Biochemist: The target is UPF0102 protein GX806_03285: MWSALKRRWSGRGPTGGGTRWTLGRWGEAQAEKFLKQKGYTILGRRMRIGRRDEIDLLARDGQTLVYVEVKTRPHEAFSRPAAAVHQAQRRNLSRAAVRYLKALKNPPRTFRFDVLEVIGGPDQPPRMRHIENAFALDRRYRVP

The starting minibinder is: MSDKVQALIMLIAGGFGPKLNLKSFGLTKSEAKQFKSIVEKMKKIDPKEEFDELLKQLEELEQ

Predicted structure:
């Protein structure tokens, strides 16, 4: 899962003390706030895929369901490519689910994978970089 | 169809079905019922163990 490339940094939250804030958790909160301000509806957070992976945010942008990977960095830095893990996952498509989606007479939504980079930390306003369609959908499971 | 249910079907289409943990998705009872019906339809199209596992998880959520 692409979320396996996300780094988590354990540290004190904004309130300090007994909180379980990490830089990654702070970054996810900033990403959610940013998307809400853009008019997205947040549908879910931290949804688990197996033991190691999760979807950071699931959101709706109009008629589009958006799976969001949140990358939190203290500074502007080069991005790591995620292509190898992402490509392996695409090869194991479920034919039943693809056929079900294609058989819908009025497919209700399109799908998109975004990356939302949160640059900075809790001590200052973050810089946000929203990369829409960061991962191309495999043609085999596009809904017409 | 619920947005979460459609998102789950898309994840299954993308090959993530065997790894899904439905508890973490926060499905309402209505959403779980809707998704269960769709998983049963997908199982008829292509019987796979991943659909049996999903149905088991959905039954556990009903309790």
């Amino acid at each position: 899962m692409w979320s396996a490339l996300k780094r988590r940094w354990s540290g004190r939250g904004p309130t300090g003390g007994g909180t379980r804030w990490t830089l990654g958790r702070w970054g996810e909160a900033q990403a959610e706030k940013f998307l809400k301000q853009k008019g997205y509806t947040i549908l879910g957070r931290r949804m688990r895929i197996g033991r190691r992976d999760e979807i950071d945010l699931l959101a709706r942008d109009g008629q589009t369901l958006v799976y969001v990977e949140v990358k939190t960095r203290p500074h502007e830095a080069f991005s790591r490519p995620a292509a190898a893990v992402h490509q392996a996952q695409r090869r194991n498509l479920s034919r039943a689910a693809v056929r079900y989606l294609k058989a819908l007479k009025n497919p209700p939504r399109t799908f998109r994978f975004d990356v939302l980079e949160v640059i900075g930390g809790p001590d200052q306003p973050p810089r946000m970089r929203h990369i829409e369609n960061a991962f191309a959908l495999d043609r085999r499971y596009r809904v017409p | 169809m619920s947005d979460k249910v459609q998102a789950l079907i898309m994840l299954i289409a993308g090959g993530f079905g065997p790894k899904l943990n439905l508890k973490s998705f926060g499905l309402t009872k209505s959403e779980a019922k809707q998704f269960k019906s769709i998983v049963e339809k997908m199982k008829k199209i292509d019987p796979k163990e991943e659909f049996d596992e999903l149905l088991k998880q959905l039954e556990e959520l009903e309790q």

Structural biologist: All structures and outcomes here come from computational predictions of the interface, not from measurements.

Biochemist: What do binder mutations Q6->N, in helix 1, and D46->F, in a loop, do?

Structural biologist: The starting design, our template, cannot be placed reliably, so its contacts are unknown. Predicted binding is reduced, and the variant has no dependable pose to explain why.

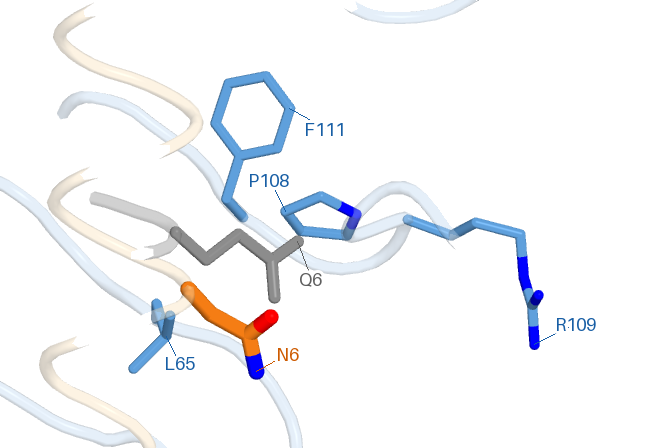
Q6->N near target L65, R109 and F111, with the old side chain gray, the new orange and target residues blue. Only one of the repeated predictions is pictured each time, with dashes for its possible hydrogen bonds; the text goes by what most predictions agree on, which may be fewer bonds.

Biochemist: And L11->M with A13->F, both in helix 1?

Structural biologist: Predicted affinity falls. Placement remains uncertain, so contacts offer no explanation.

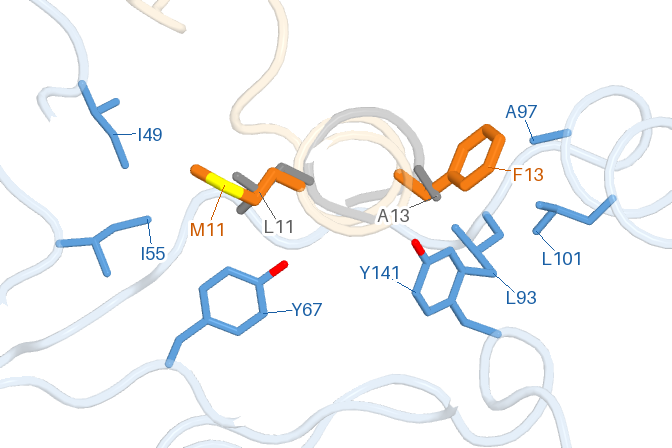
L11->M and A13->F near target I49, Y67 and A97.

Biochemist: What about the loop mutations K19->M and N21->M?

Structural biologist: Predicted binding is essentially unchanged, still without a reliable pose. The template stays.

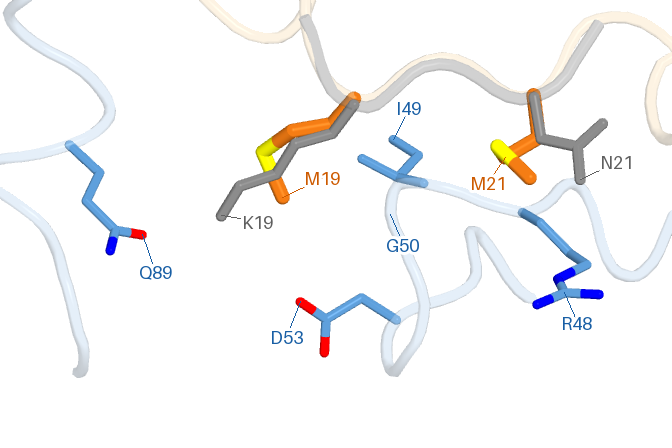
K19->M and N21->M near target R48, I49 and G50.

Biochemist: G14->M in helix 1, with F16->A in the following loop?

Structural biologist: This pair is expected to enhance affinity greatly and becomes the template. A credible pose appears, with M14 against target V85, F113, L137 and Y141, and A16 grazing target I49. Methionine may supply a hydrophobic anchor, though removing phenylalanine could also matter.

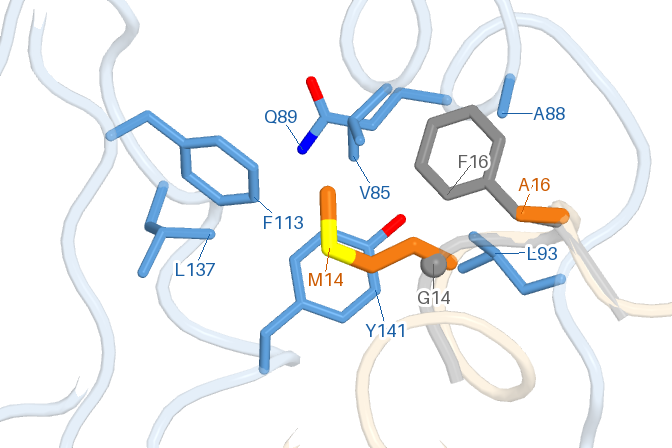
G14->M and F16->A near target V85, F113 and Y141.

Biochemist: How about L20->I and F51->Y, both in loops?

Structural biologist: L20 brushes target R48 and I49, while F51 rests on target A96. The pair is predicted to be tolerated, without gain, and is not kept. I20 grazes target R48, and Y51 hydrogen-bonds to target S94, perhaps offsetting M14's lost contact with target Y141.

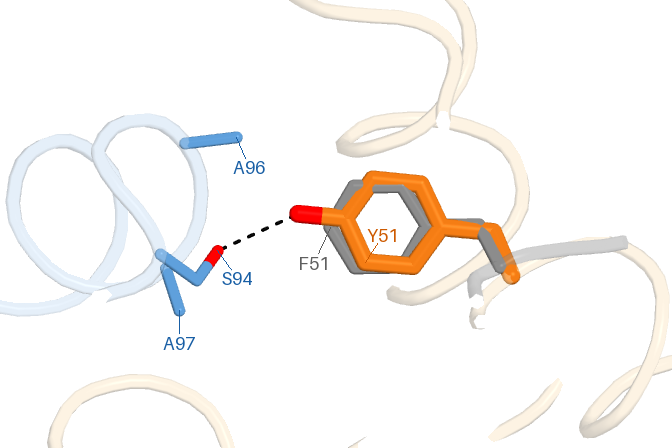
F51->Y near target S94, A96 and A97.

Biochemist: What happens with Q6->D and M14->R?

Structural biologist: Q6 touches target P108 and R109, hydrogen-bonding to the latter's backbone, and M14 occupies the hydrophobic patch around target F113. Predicted affinity falls sharply. No reliable pose remains, possibly because burying charge there is costly.

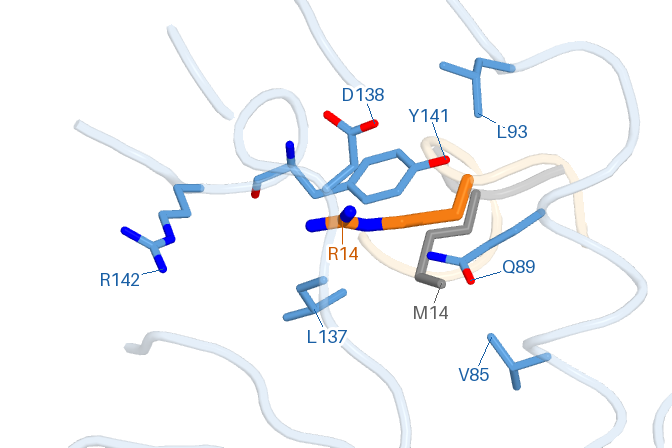
M14->R, overlaid on the earlier pose, near target V85, L137 and Y141.

Biochemist: And M10->Q with M14->I, both in helix 1?

Structural biologist: M10 lies against target F111 and Y141, beside M14's patch. Predicted binding is reduced. Q10 hydrogen-bonds to target Y67 and the R109 backbone, while I14 meets target F111, F113 and Y141. The new bonds may not repay burying a polar amide, or isoleucine may lack methionine's reach.

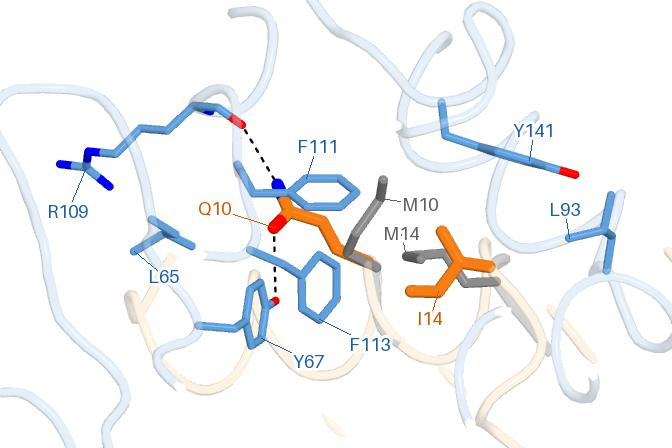
M10->Q and M14->I near target Y67, F111 and F113.

Biochemist: A13->H, with K48->M in a loop?

Structural biologist: A13 sits on target A97 and V98 and shares a backbone hydrogen bond with target S94; K48 skims target L93. The pair is predicted to be very damaging. The pose becomes uncertain, perhaps because histidine crowds the target helix.

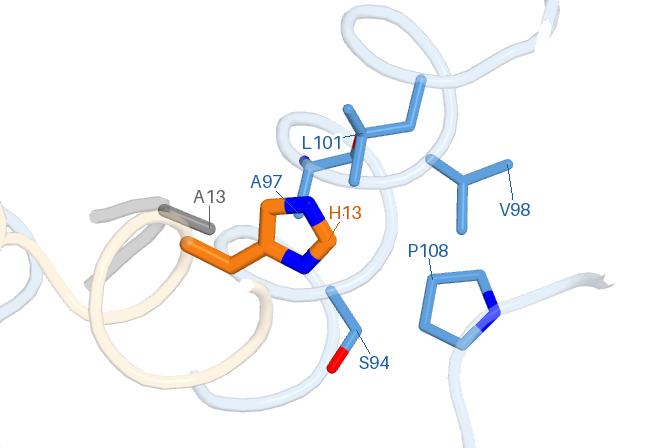
A13->H near target S94, A97 and V98.

Biochemist: What about N21->D and K48->E?

Structural biologist: N21 lies against target R48, their backbones hydrogen-bonded, while binder K48 has only its glancing contact. Predicted affinity rises, and both mutations join the template. D21 adds a salt bridge to target R48, a plausible contributor, while E48 makes no stable contact. Binder M42 and I45 also reach target Y100, and binder E49 hydrogen-bonds to target S94.

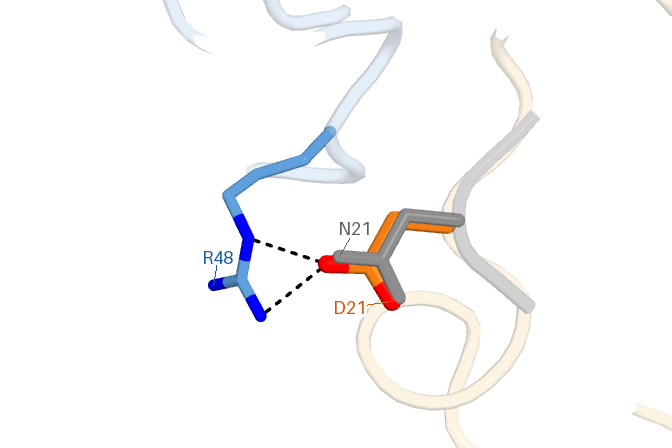
N21->D beside target R48.

Biochemist: How do A7->K and I9->W fare in helix 1?

Structural biologist: A7 nestles against target L58 and Y67, and I9 against target Y100 and L101. They are expected to reduce affinity greatly when replaced this way. The binder loses its defined placement, suggesting that one or both larger side chains cannot fit.

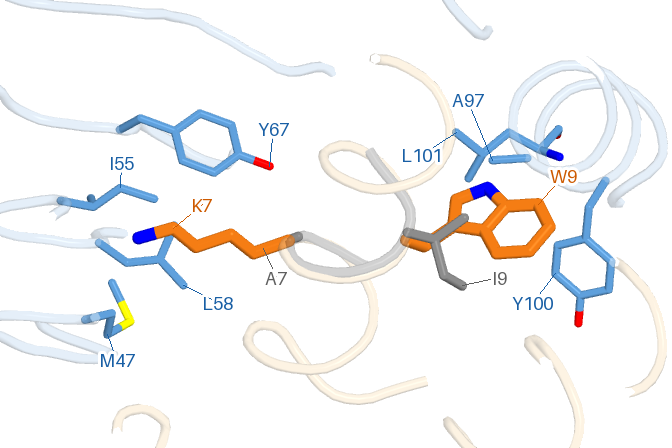
A7->K and I9->W, overlaid on the earlier pose, near target L58, Y67 and Y100.

Biochemist: D3->M in helix 1, with F25->L in a loop?

Structural biologist: D3 forms salt bridges with target R60 and R109 and touches target L43 and L65; F25 contacts target M47. Predicted binding is much reduced. There is no trustworthy pose, and losing the salt bridges is one possible cause.

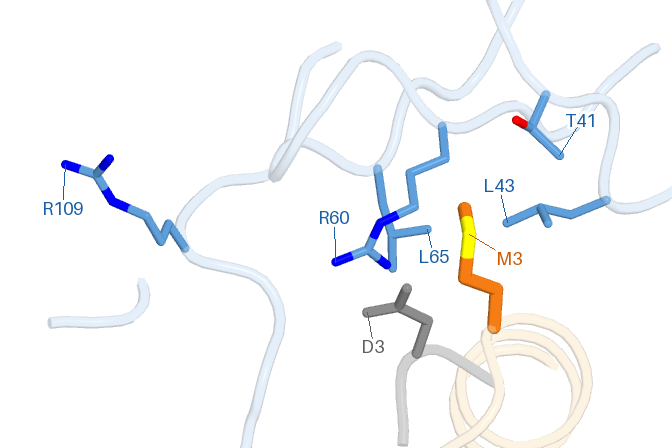
D3->M near target L43, R60 and R109.

Biochemist: And Q6->I with M10->G?

Structural biologist: Q6 touches target P108 and bonds to the R109 backbone; M10 contacts target L101, F111 and Y141. Predicted binding is improved, making this the template. The pose shifts: I6 lies against target L65, R109 and F111, G10 skims target Y67 and F111, and M14 reaches target Y67. Isoleucine may suit this nonpolar surface, while glycine may let the helix settle differently.

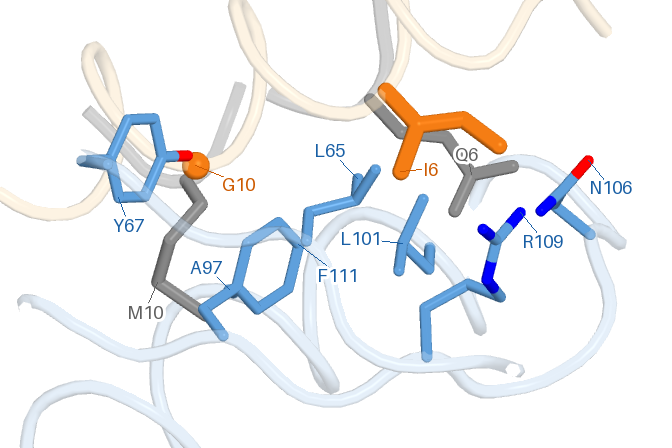
Q6->I and M10->G near target L65, Y67 and F111.

Biochemist: What do D3->V and D21->R do?

Structural biologist: D3 pairs with target R60 and R109, and D21 holds the backbone of target R48. Predicted affinity falls steeply. In a shifted pose, V3 touches only target L43, and R21 grazes target G50. Removing acids from these arginine-rich surroundings probably hurts.

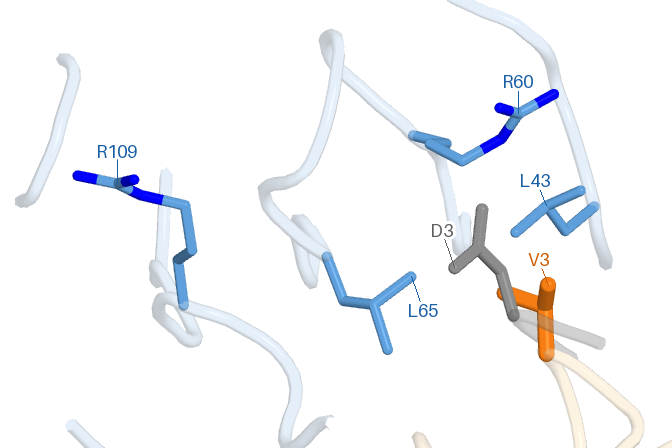
D3->V near target L43, R60 and R109.

Biochemist: D3->E, with S24->N in a loop?

Structural biologist: D3 has its salt bridges and packing; S24 touches target M47 and R48, bonding to the latter's backbone. The variant is predicted to be very damaging. The binder shifts, keeping those polar bonds, but E3 loses target L43 and L65, and N24 loses target M47. Fit seems to matter alongside charge.

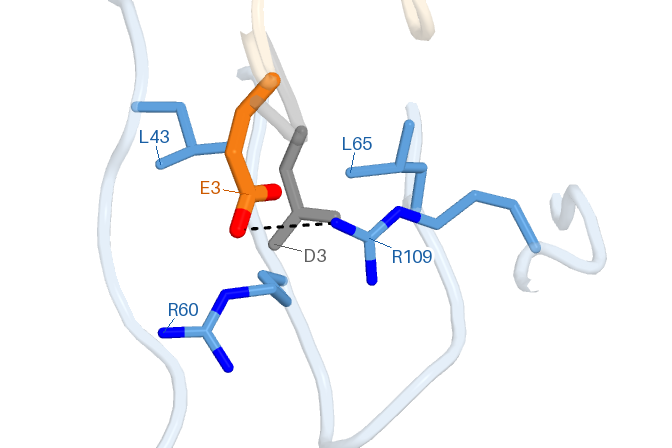
D3->E near target L43, R60, L65 and R109.

Biochemist: How about A7->M and G10->I?

Structural biologist: A7 contacts target L58 and Y67, while G10 lightly meets target Y67 and F111. Predicted binding is greatly reduced. No dependable pose emerges; added bulk may hold helix 1 off the surface.

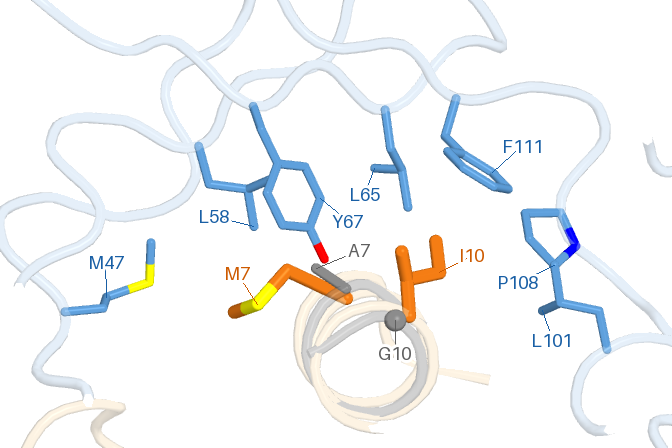
A7->M and G10->I near target L58, Y67 and F111.

Biochemist: And D3->L with K19->R?

Structural biologist: D3 bridges the target arginines, and K19 lies along target I49 and G50. Predicted affinity drops markedly. The pose shifts, with R19 retaining a backbone bond to target G50. L3 contacts target L43, R60 and L65 without salt bridges, suggesting that packing alone is insufficient.

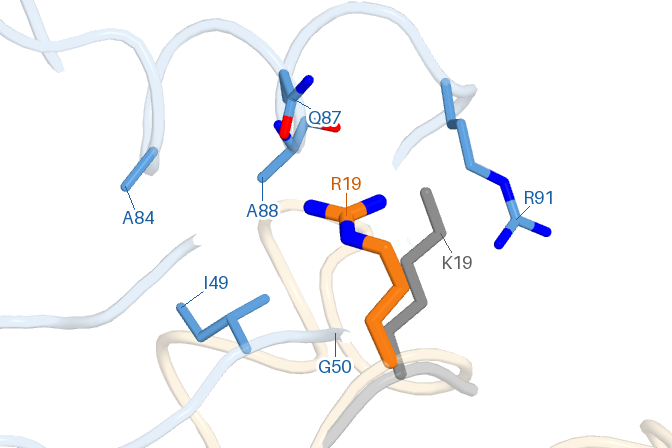
K19->R, with the old binder overlaid on the new pose, near target I49 and G50.

Biochemist: L11->F, with K41->S in helix 2?

Structural biologist: L11 fits among target I49, I55 and Y67, and K41 leans on target L104. This is expected to reduce affinity strongly. Placement becomes unreliable, perhaps because the ring is too bulky or helix 2 loses support.

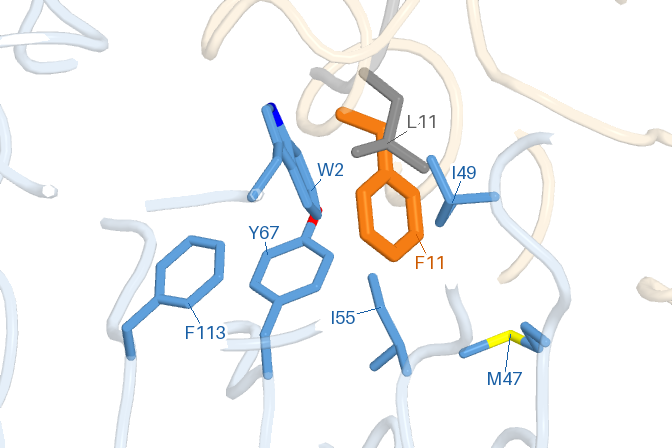
L11->F near target I49, I55 and Y67.

Biochemist: What about S24->F, with I45->Y in helix 2?

Structural biologist: S24 bonds to the backbone of target R48, and I45 touches target Y100 and A103. Predicted binding is much reduced. In a shifted pose, F24 meets target R48 and G50 without that bond, and Y45 adds target R99. The new contacts apparently cannot compensate for the disturbed fit.

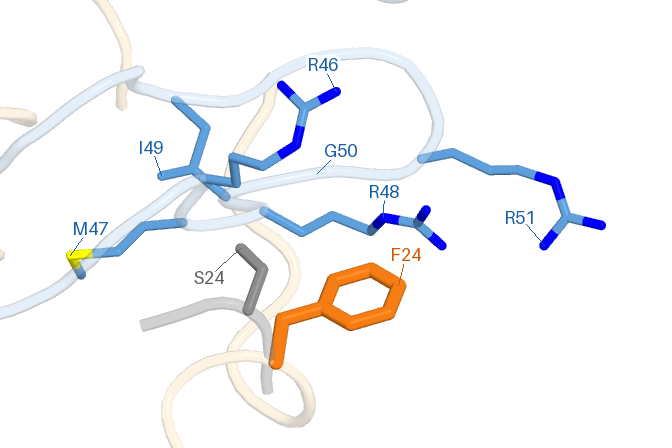
S24->F near target M47, R48 and G50.

Biochemist: And A13->L with F51->T?

Structural biologist: A13 rests on target A96 and A97, while F51 brushes target Y100. The pair is predicted to be highly damaging. L13 contacts target A97, V98 and L101, and T51 grazes target L93. The binder shifts, with I9 losing target Y100 and M14 losing target L93, so leucine may act as a wedge.

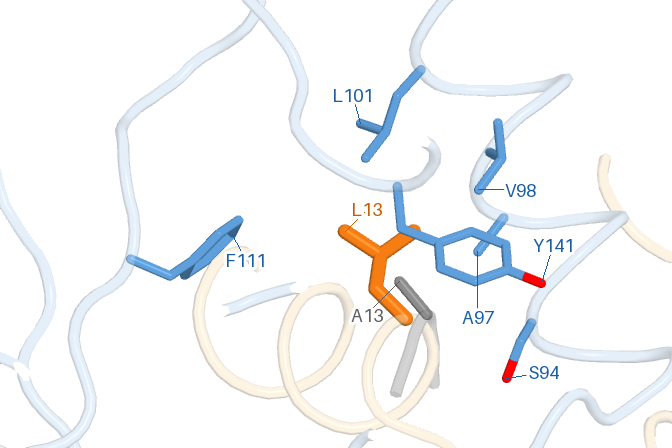
A13->L, with the old binder overlaid on the new pose, near target A97, V98 and L101.

Biochemist: Which design comes out best overall?

Structural biologist: The template carrying Q6->I, M10->G, G14->M, F16->A, N21->D and K48->E, with a confidently modelled interface and predicted binding far above the start: MSDKVIALIGLIAMGAGPKLDLKSFGLTKSEAKQFKSIVEKMKKIDPEEEFDELLKQLEELEQ

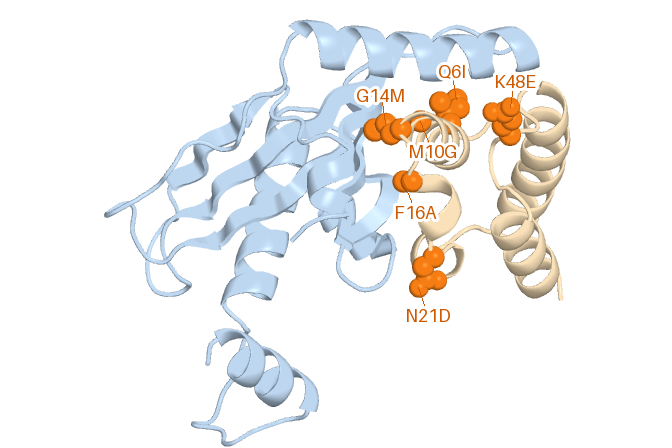
The final complex, with the target pale blue, the binder pale orange and side chains differing from the start as orange spheres.

Biochemist: What does this target want from a binder?

Structural biologist: The predictions favor a hydrophobic face on helix 1, with I6, I9, L11 and M14 covering target L65, F111, L101, I49, Y67 and F113, and small residues at binder positions 7, 10 and 13. Aspartate at position 3 combines packing with salt bridges to target R60 and R109. Binder K19, D21 and S24 hydrogen-bond to the target backbone at G50 and R48, while helix 2 offers nonpolar contacts to target Y100, A103 and L104.

They disfavor replacing binder D3, even with glutamate, adding bulk at 7, 11, 13 or 24, refilling position 10 with isoleucine, and placing charge at 6 or 14. Since the mutations all come in pairs, each single-position preference remains an inference.